Interviewer: One aspartate on a target helix is ringed by an arginine, a serine and two isoleucines from the binder. What are these proteins?

Designer: The target is a nucleotidyl transferase of the AbiEii/AbiGii toxin family from the Terrabacteria group, possibly just one domain of it. The binder is an antibody Fv. Every structure and binding outcome here is computed, not measured.

Interviewer: The target sequence is: MFVNSDFSDLLRLFNANQVKYLVIGGYALIQYAEPRYTTDLDLWINADASNAQAVYRALREFGAPLADLTAADFAQEGYFYQMGVPPVRVDILMDIPGAIFAEAWPRRMEVDFDGLLAPFIARQDLIAAKRAAGRPQDLL

The starting heavy and light chains are: VH: EVQLVESGGGLVQPGGSLRLSCAASGFTLSSYQIHWVRQSPGKGLEWVARIIVRIDSTRYADSVKGRFTISADTSKNTAYLQMNSLRAEDTAIYYCSRGSSEEINTLEYWGQGTLVTVSS VL: DIQMTQSPILLSASVGDRVTITCRASQDISNNLAWYQQRTNGSPRLLIYSATKLQSGVPSRFSGSRSGTDFTLTISSLQPEDEADYYCQQAVGRSFTFGAGTKVEIK

Predicted structure:
């Protein structure tokens, strides 16, 4: 799996700050399906107050653009945060359609992501979420 | 009060080595990135290296890769730049800087700089 | 690497004048541009981040703008303490790139 070093740095910071997150999207598809190229890192976070604080700390240490944001912004379900420009784009989602973080979290897979262990959404939860979304890019 | 104080500059012959220090106060080093930027009369400002202190993740400008090493000692709240195989074009004032907590790769605080002269 | 072309190299103006310094990126960098001031014998000081946002403690006569890959620093009414070198900086690529600088002199 080809991984940008900025993505590895971000996930190391999430792990160091004990963030509860799941890798989703293109990298999760690569884990369970045929190899694909992806330019984005998509992360689903637990959007409670303590985890939002941990996300904010990790993003600050990473050097992310946070000028207009507070930790509370990462506790608001229905919202997402984007940073970077191609080919280094990161999406942080506070929820996804058809899935509940607390139910998906115990089913997570710990996967080797460029030499570090990262929690990935389980295959069943990824399939259910993509079908609930109904968008062509989500079904890839 | 956030402060960065560079030290360790001086006169060195080509092929020599120096270690620069960046003593930080007013913040915890592991919560931020530390950068080295150099300035010479003919070339202006040039970014040299940065470290994400908490995870010891480093990145270097191509002009110094393989010759310079950035590091941090959190127990001393101090960052370092080990400069080996020095060349005349490495002559510059070296600044350390702290990355912004609010904007990617924006250099919010700067030290006073330390002069490195590489000459025969 | 992303090149930052800064102009003019030297600008001479009177107190009270409107001063404009430009910086062009060789490719799209979105709003990822900062402006720095450096007075004689001083260290660089951050003025503008995210192309348009004023750093805390910087006088409101300073402003930044963007049109595509062209970026502008404006001093609406030049003051004596604004005599300095000014640098733009991008931070999108694998390394940070600075413009060559603009020296602003008071007549």
């Amino acid at each position: 799996m080809f991984v940008n070093s900025d993505f590895s740095d971000l996930l190391r910071l999430f792990n160091a700050n004990q963030v509860k997150y799941l890798v989703i999207g293109g990298y999760a598809l690569i884990q369970y399906a045929e190899p694909r190229y992806t330019t984005d890192l998509d992360l689903w976070i637990n959007a409670d107050a303590s985890n939002a604080q941990a996300v904010y700390r990790a993003l600050r240490e990473f050097g992310a653009p946070l000028a207009d944001l507070t930790a509370a912004d990462f506790a608001q379900e229905g919202y997402f945060y984007q940073m970077g420009v191609p080919p280094v784009r990161v999406d942080i989602l506070m929820d996804i359609p058809g899935a509940i973080f607390a139910e998906a979290w115990p089913r997570r897979m710990e996967v080797d992501f460029d030499g570090l262990l990262a929690p990935f959404i389980a295959r069943q939860d990824l399939i259910a979420a993509k079908r609930a979304a109904g968008r062509p890019q989500d079904l890839l | 009060e956030v402060q960065l104080v560079e030290s360790g500059g001086g006169l060195v012959q080509p092929g020599g080595s120096l270690r620069l220090s960046c003593a930080a106060s007013g913040f915890t080093l592991s919560s931020y990135q530390i950068h080295w930027v150099r300035q010479s009369p003919g070339k202006g400002l040039e970014w040299v290296a940065r470290i994400i202190v908490r995870i010891d993740s480093t990145r270097y400008a191509d002009s110094v890769k393989g010759r310079f090493t950035i590091s941090a000692d959190t127990s001393k709240n101090t960052a370092y730049l080990q400069m080996n195989s020095l060349r005349a074009e490495d002559t510059a004032i070296y600044y350390c800087s702290r990355g912004s907590s609010e904007e990617i790769n924006t250099l919010e605080y700067w030290g006073q700089g330390t002069l490195v002269t590489v000459s025969s | 690497d992303i090149q930052m072309t800064q102009s003019p190299i030297l600008l001479s103006a009177s107190v009270g004048d409107r001063v404009t310094i430009t910086c062009r990126a060789s490719q799209d960098i979105s709003n990822n541009l900062a402006w720095y001031q450096q007075r004689t014998n001083g260290s660089p000081r951050l003025l503008i981040y995210s192309a348009t946002k004023l750093q805390s403690g910087v006088p409101s006569r300073f402003s930044g703008s963007r049109s595509g890959t062209d970026f502008t620093l404006t001093i609406s009414s030049l003051q004596p303490e604004d005599e300095a070198d000014y640098y733009c900086q991008q931070a999108v690529g694998r390394s940070f790139t600075f413009g060559a600088g603009t020296k602003v002199e008071i007549k």

Numbering runs sequentially along each chain, with no antibody scheme. How do they meet?

Designer: That aspartate is target Asp9. Heavy CDR-H2 covers it and nearby helical residues, including Leu13 and Glu61, while CDR-H3 lies along the target loop from Gly63 onward. Light Lys53 pairs with target Asp68.

Interviewer: In the first trial, does heavy E103L reduce binding to the target?

Designer: Yes, it is predicted to reduce it. Heavy Glu103, in CDR-H3, only grazes target Gly63, Ala64 and Pro65, and leucine yields no reliable pose. Such faint contacts don't explain the loss.

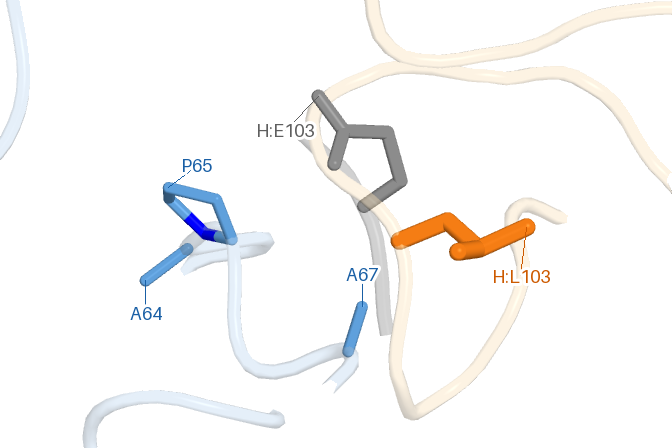
Heavy E103L near target Ala64, Pro65 and Ala67, with the old side chain gray, the new one orange and target residues blue. Dashes in these pictures mark polar contacts in a single prediction; the text counts only contacts that most of the models share.

Interviewer: Does heavy I52T weaken or strengthen binding?

Designer: It weakens predicted binding sharply. Heavy Ile52, in CDR-H2, rests against target Asp9 and Leu13; with threonine, the complex cannot be placed confidently. A smaller, more polar side chain probably makes a poor cover for that leucine.

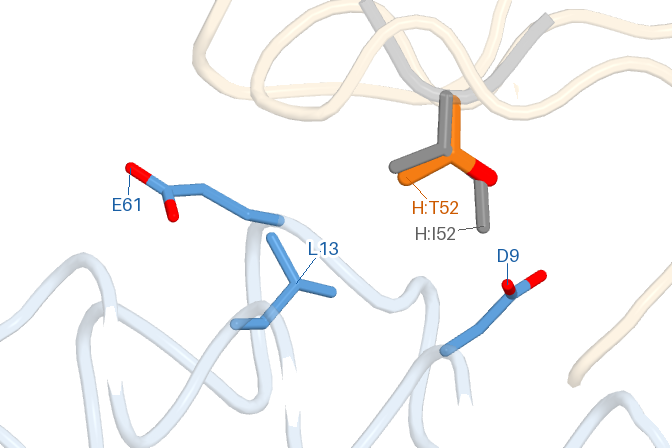
Heavy I52T with target Asp9, Leu13 and Glu61.

Interviewer: Would heavy R54T hurt the binder's grip?

Designer: Yes, it is expected to weaken it. Heavy Arg54, also in CDR-H2, lies across target Leu13, Ala16 and Glu61 and forms a salt bridge with that glutamate. The threonine variant's pose is uncertain, but it has neither arginine's reach nor its charge.

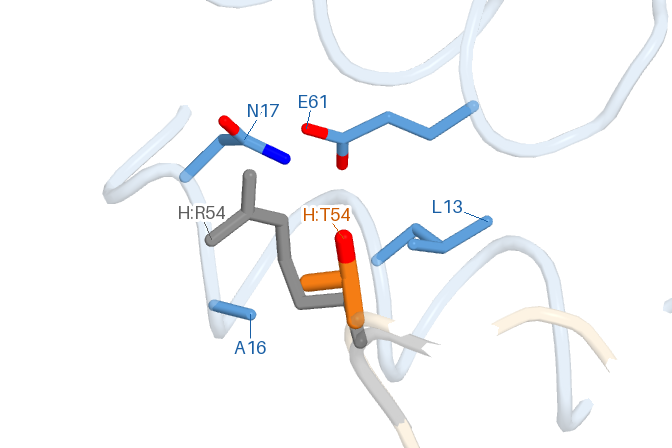
Heavy R54T with target Leu13, Ala16, Asn17 and Glu61.

Interviewer: Is heavy I52V a poorer binder than the parent sequence?

Designer: Yes, a much poorer one in the predictions, with no dependable pose. Valine is nonpolar and branched like isoleucine, just one carbon smaller. So polarity alone cannot account for the threonine result, and the fit against target Asp9 and Leu13 seems to need isoleucine's full length.

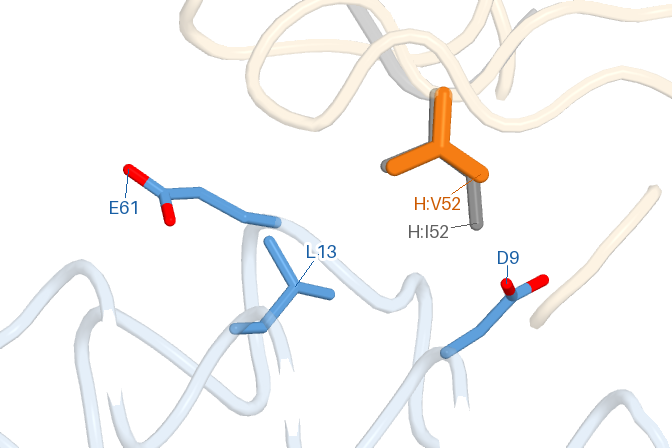
Heavy I52V beside target Asp9, Leu13 and Glu61.

Interviewer: If heavy S101K were adopted, would it be worth keeping?

Designer: No, computed binding falls steeply. Heavy Ser101, in CDR-H3, sits against target Arg60, and lysine leaves the docking unresolved. It would put a long, positive side chain beside another, so crowding and repulsion are both plausible.

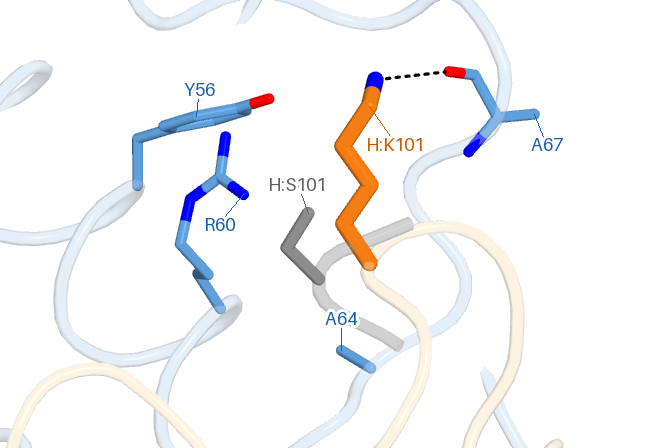
Heavy S101K with target Tyr56, Arg60, Ala64 and Ala67.

Interviewer: Does heavy I52K reduce binding?

Designer: Yes, predicted binding drops heavily, and no trustworthy pose emerges. Lysine might seem a partner for target Asp9, but heavy Arg50 already pairs with it. A flexible, charged chain probably cannot reproduce isoleucine's compact fit against target Leu13.

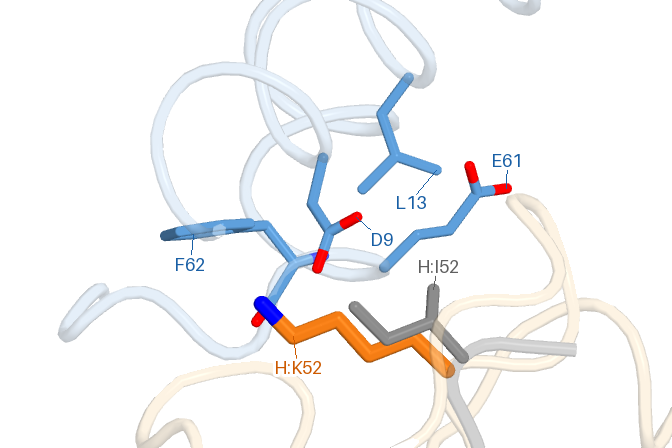
Heavy I52K laid onto the earlier design's pose, with target Asp9, Leu13, Glu61 and Phe62.

Interviewer: Does heavy R59K weaken or strengthen binding?

Designer: It strengthens modelled binding, so this variant becomes the parent sequence. Heavy Arg59, in CDR-H2, makes a hydrogen bond to target Ser5 and a salt bridge with Asp6. Lysine keeps only the salt bridge. That suggests the hydrogen bond is dispensable, though the contacts don't explain the gain.

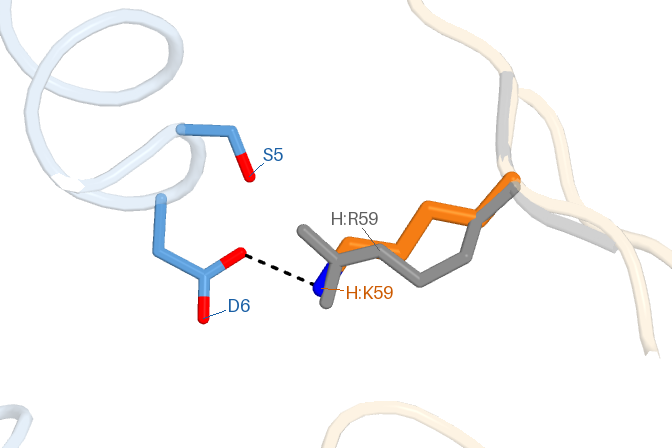
Heavy R59K with target Ser5 and Asp6.

Interviewer: Would heavy E103T hurt the grip?

Designer: Yes, it is predicted to weaken it greatly. In the current parent sequence, heavy Glu103 leans on target Pro65, whereas threonine gives no convincing pose. Since leucine also loses ground, glutamate's length together with its polar tip may be what suits this loop.

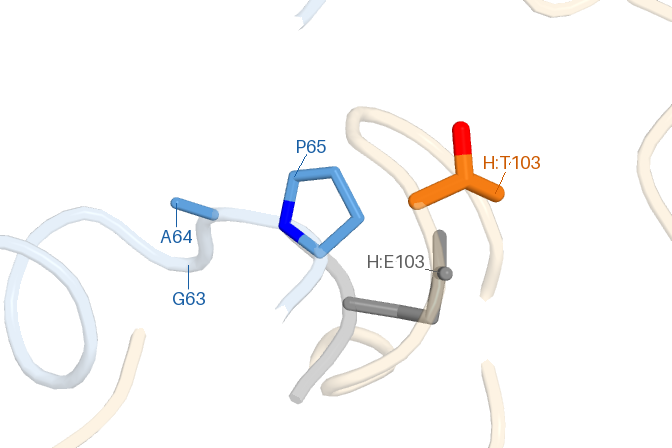
Heavy E103T with target Gly63, Ala64 and Pro65.

Interviewer: Is heavy S101L a poorer binder than the parent sequence?

Designer: Yes, it is computed to be poorer. Leucine touches target Arg60 just as serine does, so the extra bulk buys no new partner. Because an uncharged replacement also suffers, I infer that this position prefers something small, with lysine's charge perhaps an added penalty.

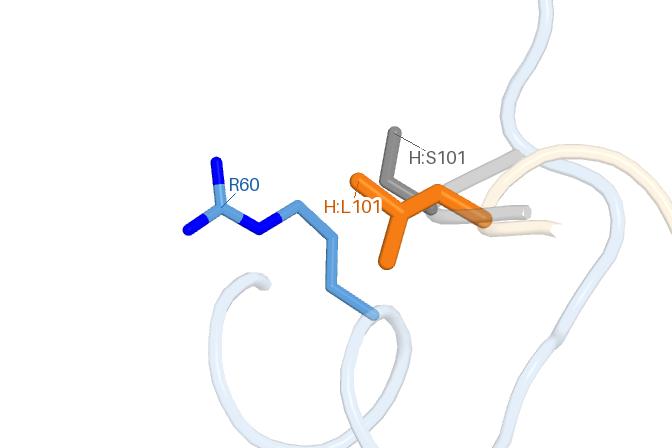
Heavy S101L beside target Arg60.

Interviewer: Would heavy S57N be worth keeping?

Designer: No, predicted binding declines severely. Heavy Ser57, in CDR-H2, hydrogen bonds to target Asp9, and the asparagine variant has no well-defined pose. Asparagine can donate hydrogen bonds too, but its larger amide may not fit where the short hydroxyl does.

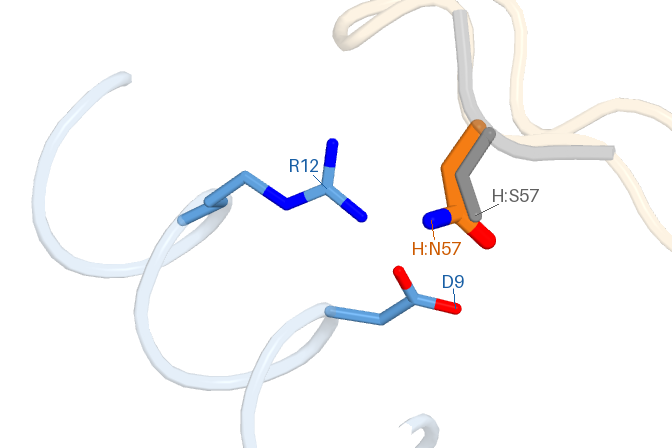
Heavy S57N laid onto the earlier design's pose, with target Asp9 and Arg12.

Interviewer: Does heavy R54D reduce binding?

Designer: Yes, by a wide margin in the predictions, and the pose becomes unreliable. Aspartate is probably too short to span target Leu13 and Ala16, and it would present a negative charge to Glu61, arginine's salt-bridge partner.

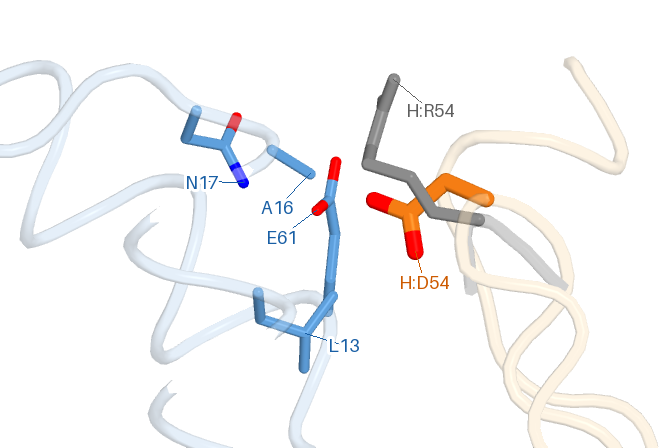
Heavy R54D laid onto the earlier design's pose, with target Leu13, Ala16, Asn17 and Glu61.

Interviewer: Does light D28Y weaken or strengthen binding?

Designer: Neither; predicted binding is about steady. Light Asp28, in CDR-L1, just brushes target Val85, and tyrosine settles against it. The ring suits a nonpolar neighbor, but this contact seems too peripheral to matter. The mutation is not carried forward.

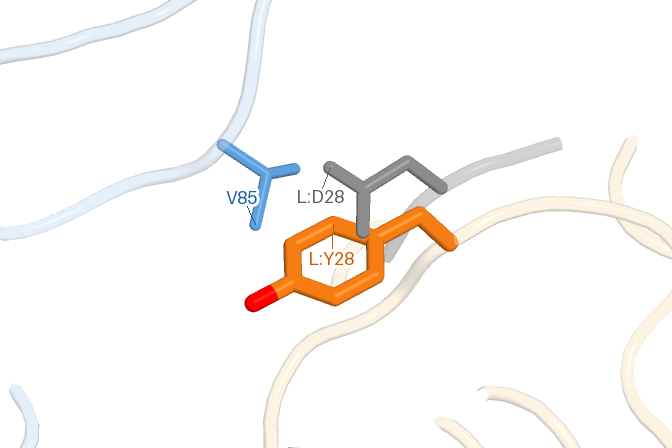
Light D28Y beside target Val85.

Interviewer: Would heavy I104P hurt the grip?

Designer: No, it is expected to improve it, and it joins R59K in the parent sequence. Heavy Ile104, in CDR-H3, touches target Gly63 and shares a backbone hydrogen bond with it. Proline, which has no backbone NH, loses that bond but nestles against target Arg60, Gly63 and Ala64. Heavy Asn105 now contacts Gly63 and hydrogen bonds to its backbone. Proline's rigid ring may hold CDR-H3 in a shape that matches the target loop.

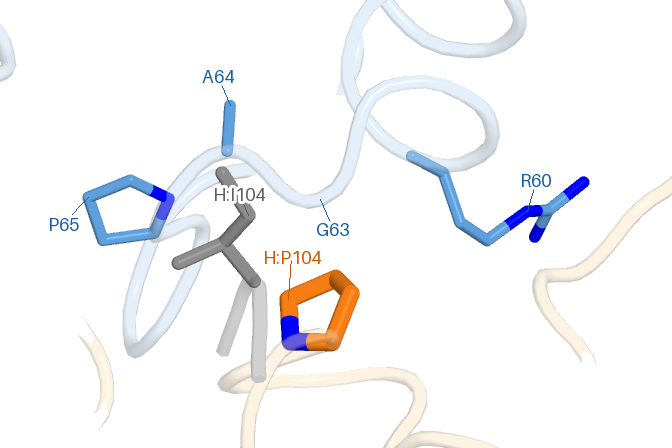
Heavy I104P with the old binder laid onto the new pose, showing target Arg60, Gly63, Ala64 and Pro65.

Interviewer: Is heavy R54I a poorer binder than the parent sequence?

Designer: Yes, far poorer as modelled, with no credible pose. Isoleucine could in principle cover target Leu13 or Ala16, but it cannot form arginine's salt bridge with Glu61. With threonine and aspartate also losing, the likely requirement is length plus positive charge.

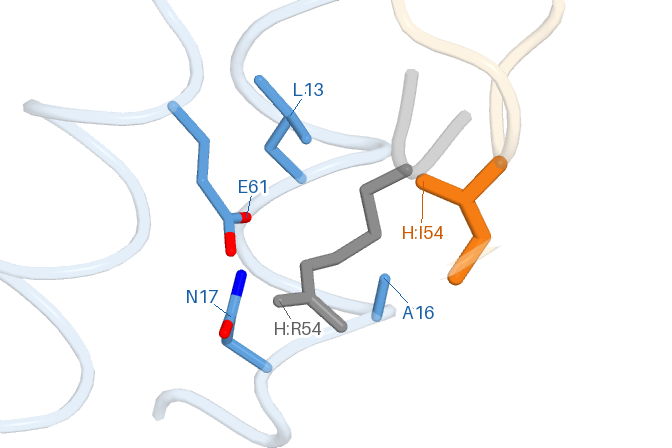
Heavy R54I with target Leu13, Ala16, Asn17 and Glu61.

Interviewer: If heavy E102N were adopted, would it be worth keeping?

Designer: Yes, predicted binding improves, and it is carried forward. Heavy Glu102, in CDR-H3, makes backbone-to-backbone hydrogen bonds with target Leu66 and Ala67; asparagine bonds that way with Asp68 instead. Heavy Pro104 gains contact with target Leu66, while heavy Asn105 lets go of Gly63 and light Lys53 leaves Ala67. Removing a negative charge near Asp68 may let the loops settle differently, though the new bond itself involves no side chain.

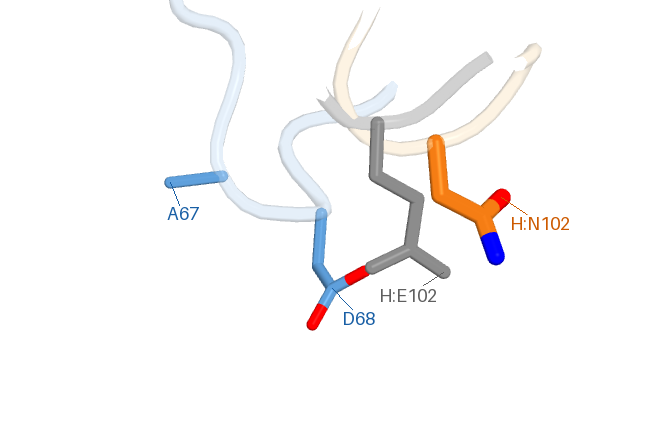
Heavy E102N with target Ala67 and Asp68.

Interviewer: Which design comes out best overall?

Designer: The one combining heavy R59K, I104P and E102N. It is predicted to bind far better than the start, with a confidently modelled interface.

Its sequence is: VH: EVQLVESGGGLVQPGGSLRLSCAASGFTLSSYQIHWVRQSPGKGLEWVARIIVRIDSTKYADSVKGRFTISADTSKNTAYLQMNSLRAEDTAIYYCSRGSSNEPNTLEYWGQGTLVTVSS VL: DIQMTQSPILLSASVGDRVTITCRASQDISNNLAWYQQRTNGSPRLLIYSATKLQSGVPSRFSGSRSGTDFTLTISSLQPEDEADYYCQQAVGRSFTFGAGTKVEIK

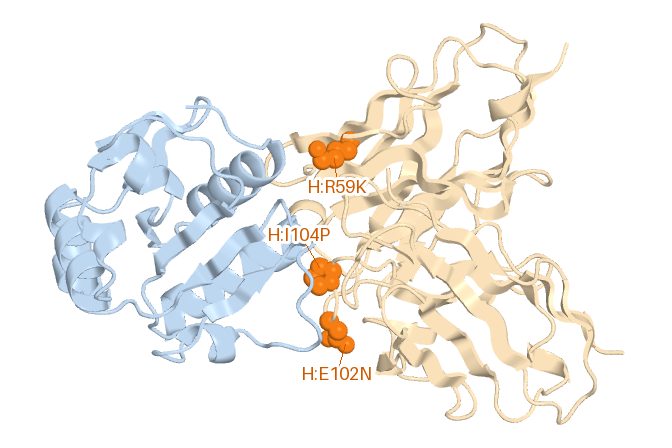
The whole final complex, with the target pale blue, the binder pale orange and side chains that differ from the start as orange spheres.

Interviewer: So what does this target want from a binder?

Designer: On the helices, the predictions favor positive partners for the target's acids: heavy Arg50 for Asp9, Arg54 for Glu61 and Lys59 for Asp6. They also favor a close fit around target Asp9 and Leu13, with isoleucine at heavy 52 and a small hydroxyl at heavy 57. Heavy Ile55 adds nonpolar cover and heavy Gln33 bonds to the backbone of target Glu61 and Phe62, though no trial varies these or Arg50.

Along the target loop, the predictions favor backbone hydrogen bonds and matching shape. That means a small serine at heavy 101, neutral asparagine at 102, proline at 104, and glutamate at 103, which in the final model rests on target Pro65 and bonds to the backbone of Leu66 and Ala67. Light Tyr49 and Lys53, also unvaried, hold target Asp68.

The predictions count against shrinking or charging heavy Ile52, trading heavy Arg54 for something shorter without its positive charge, enlarging heavy Ser57 or Ser101, and putting leucine or threonine at heavy 103. Extra contact with target Val85 brings no evident gain.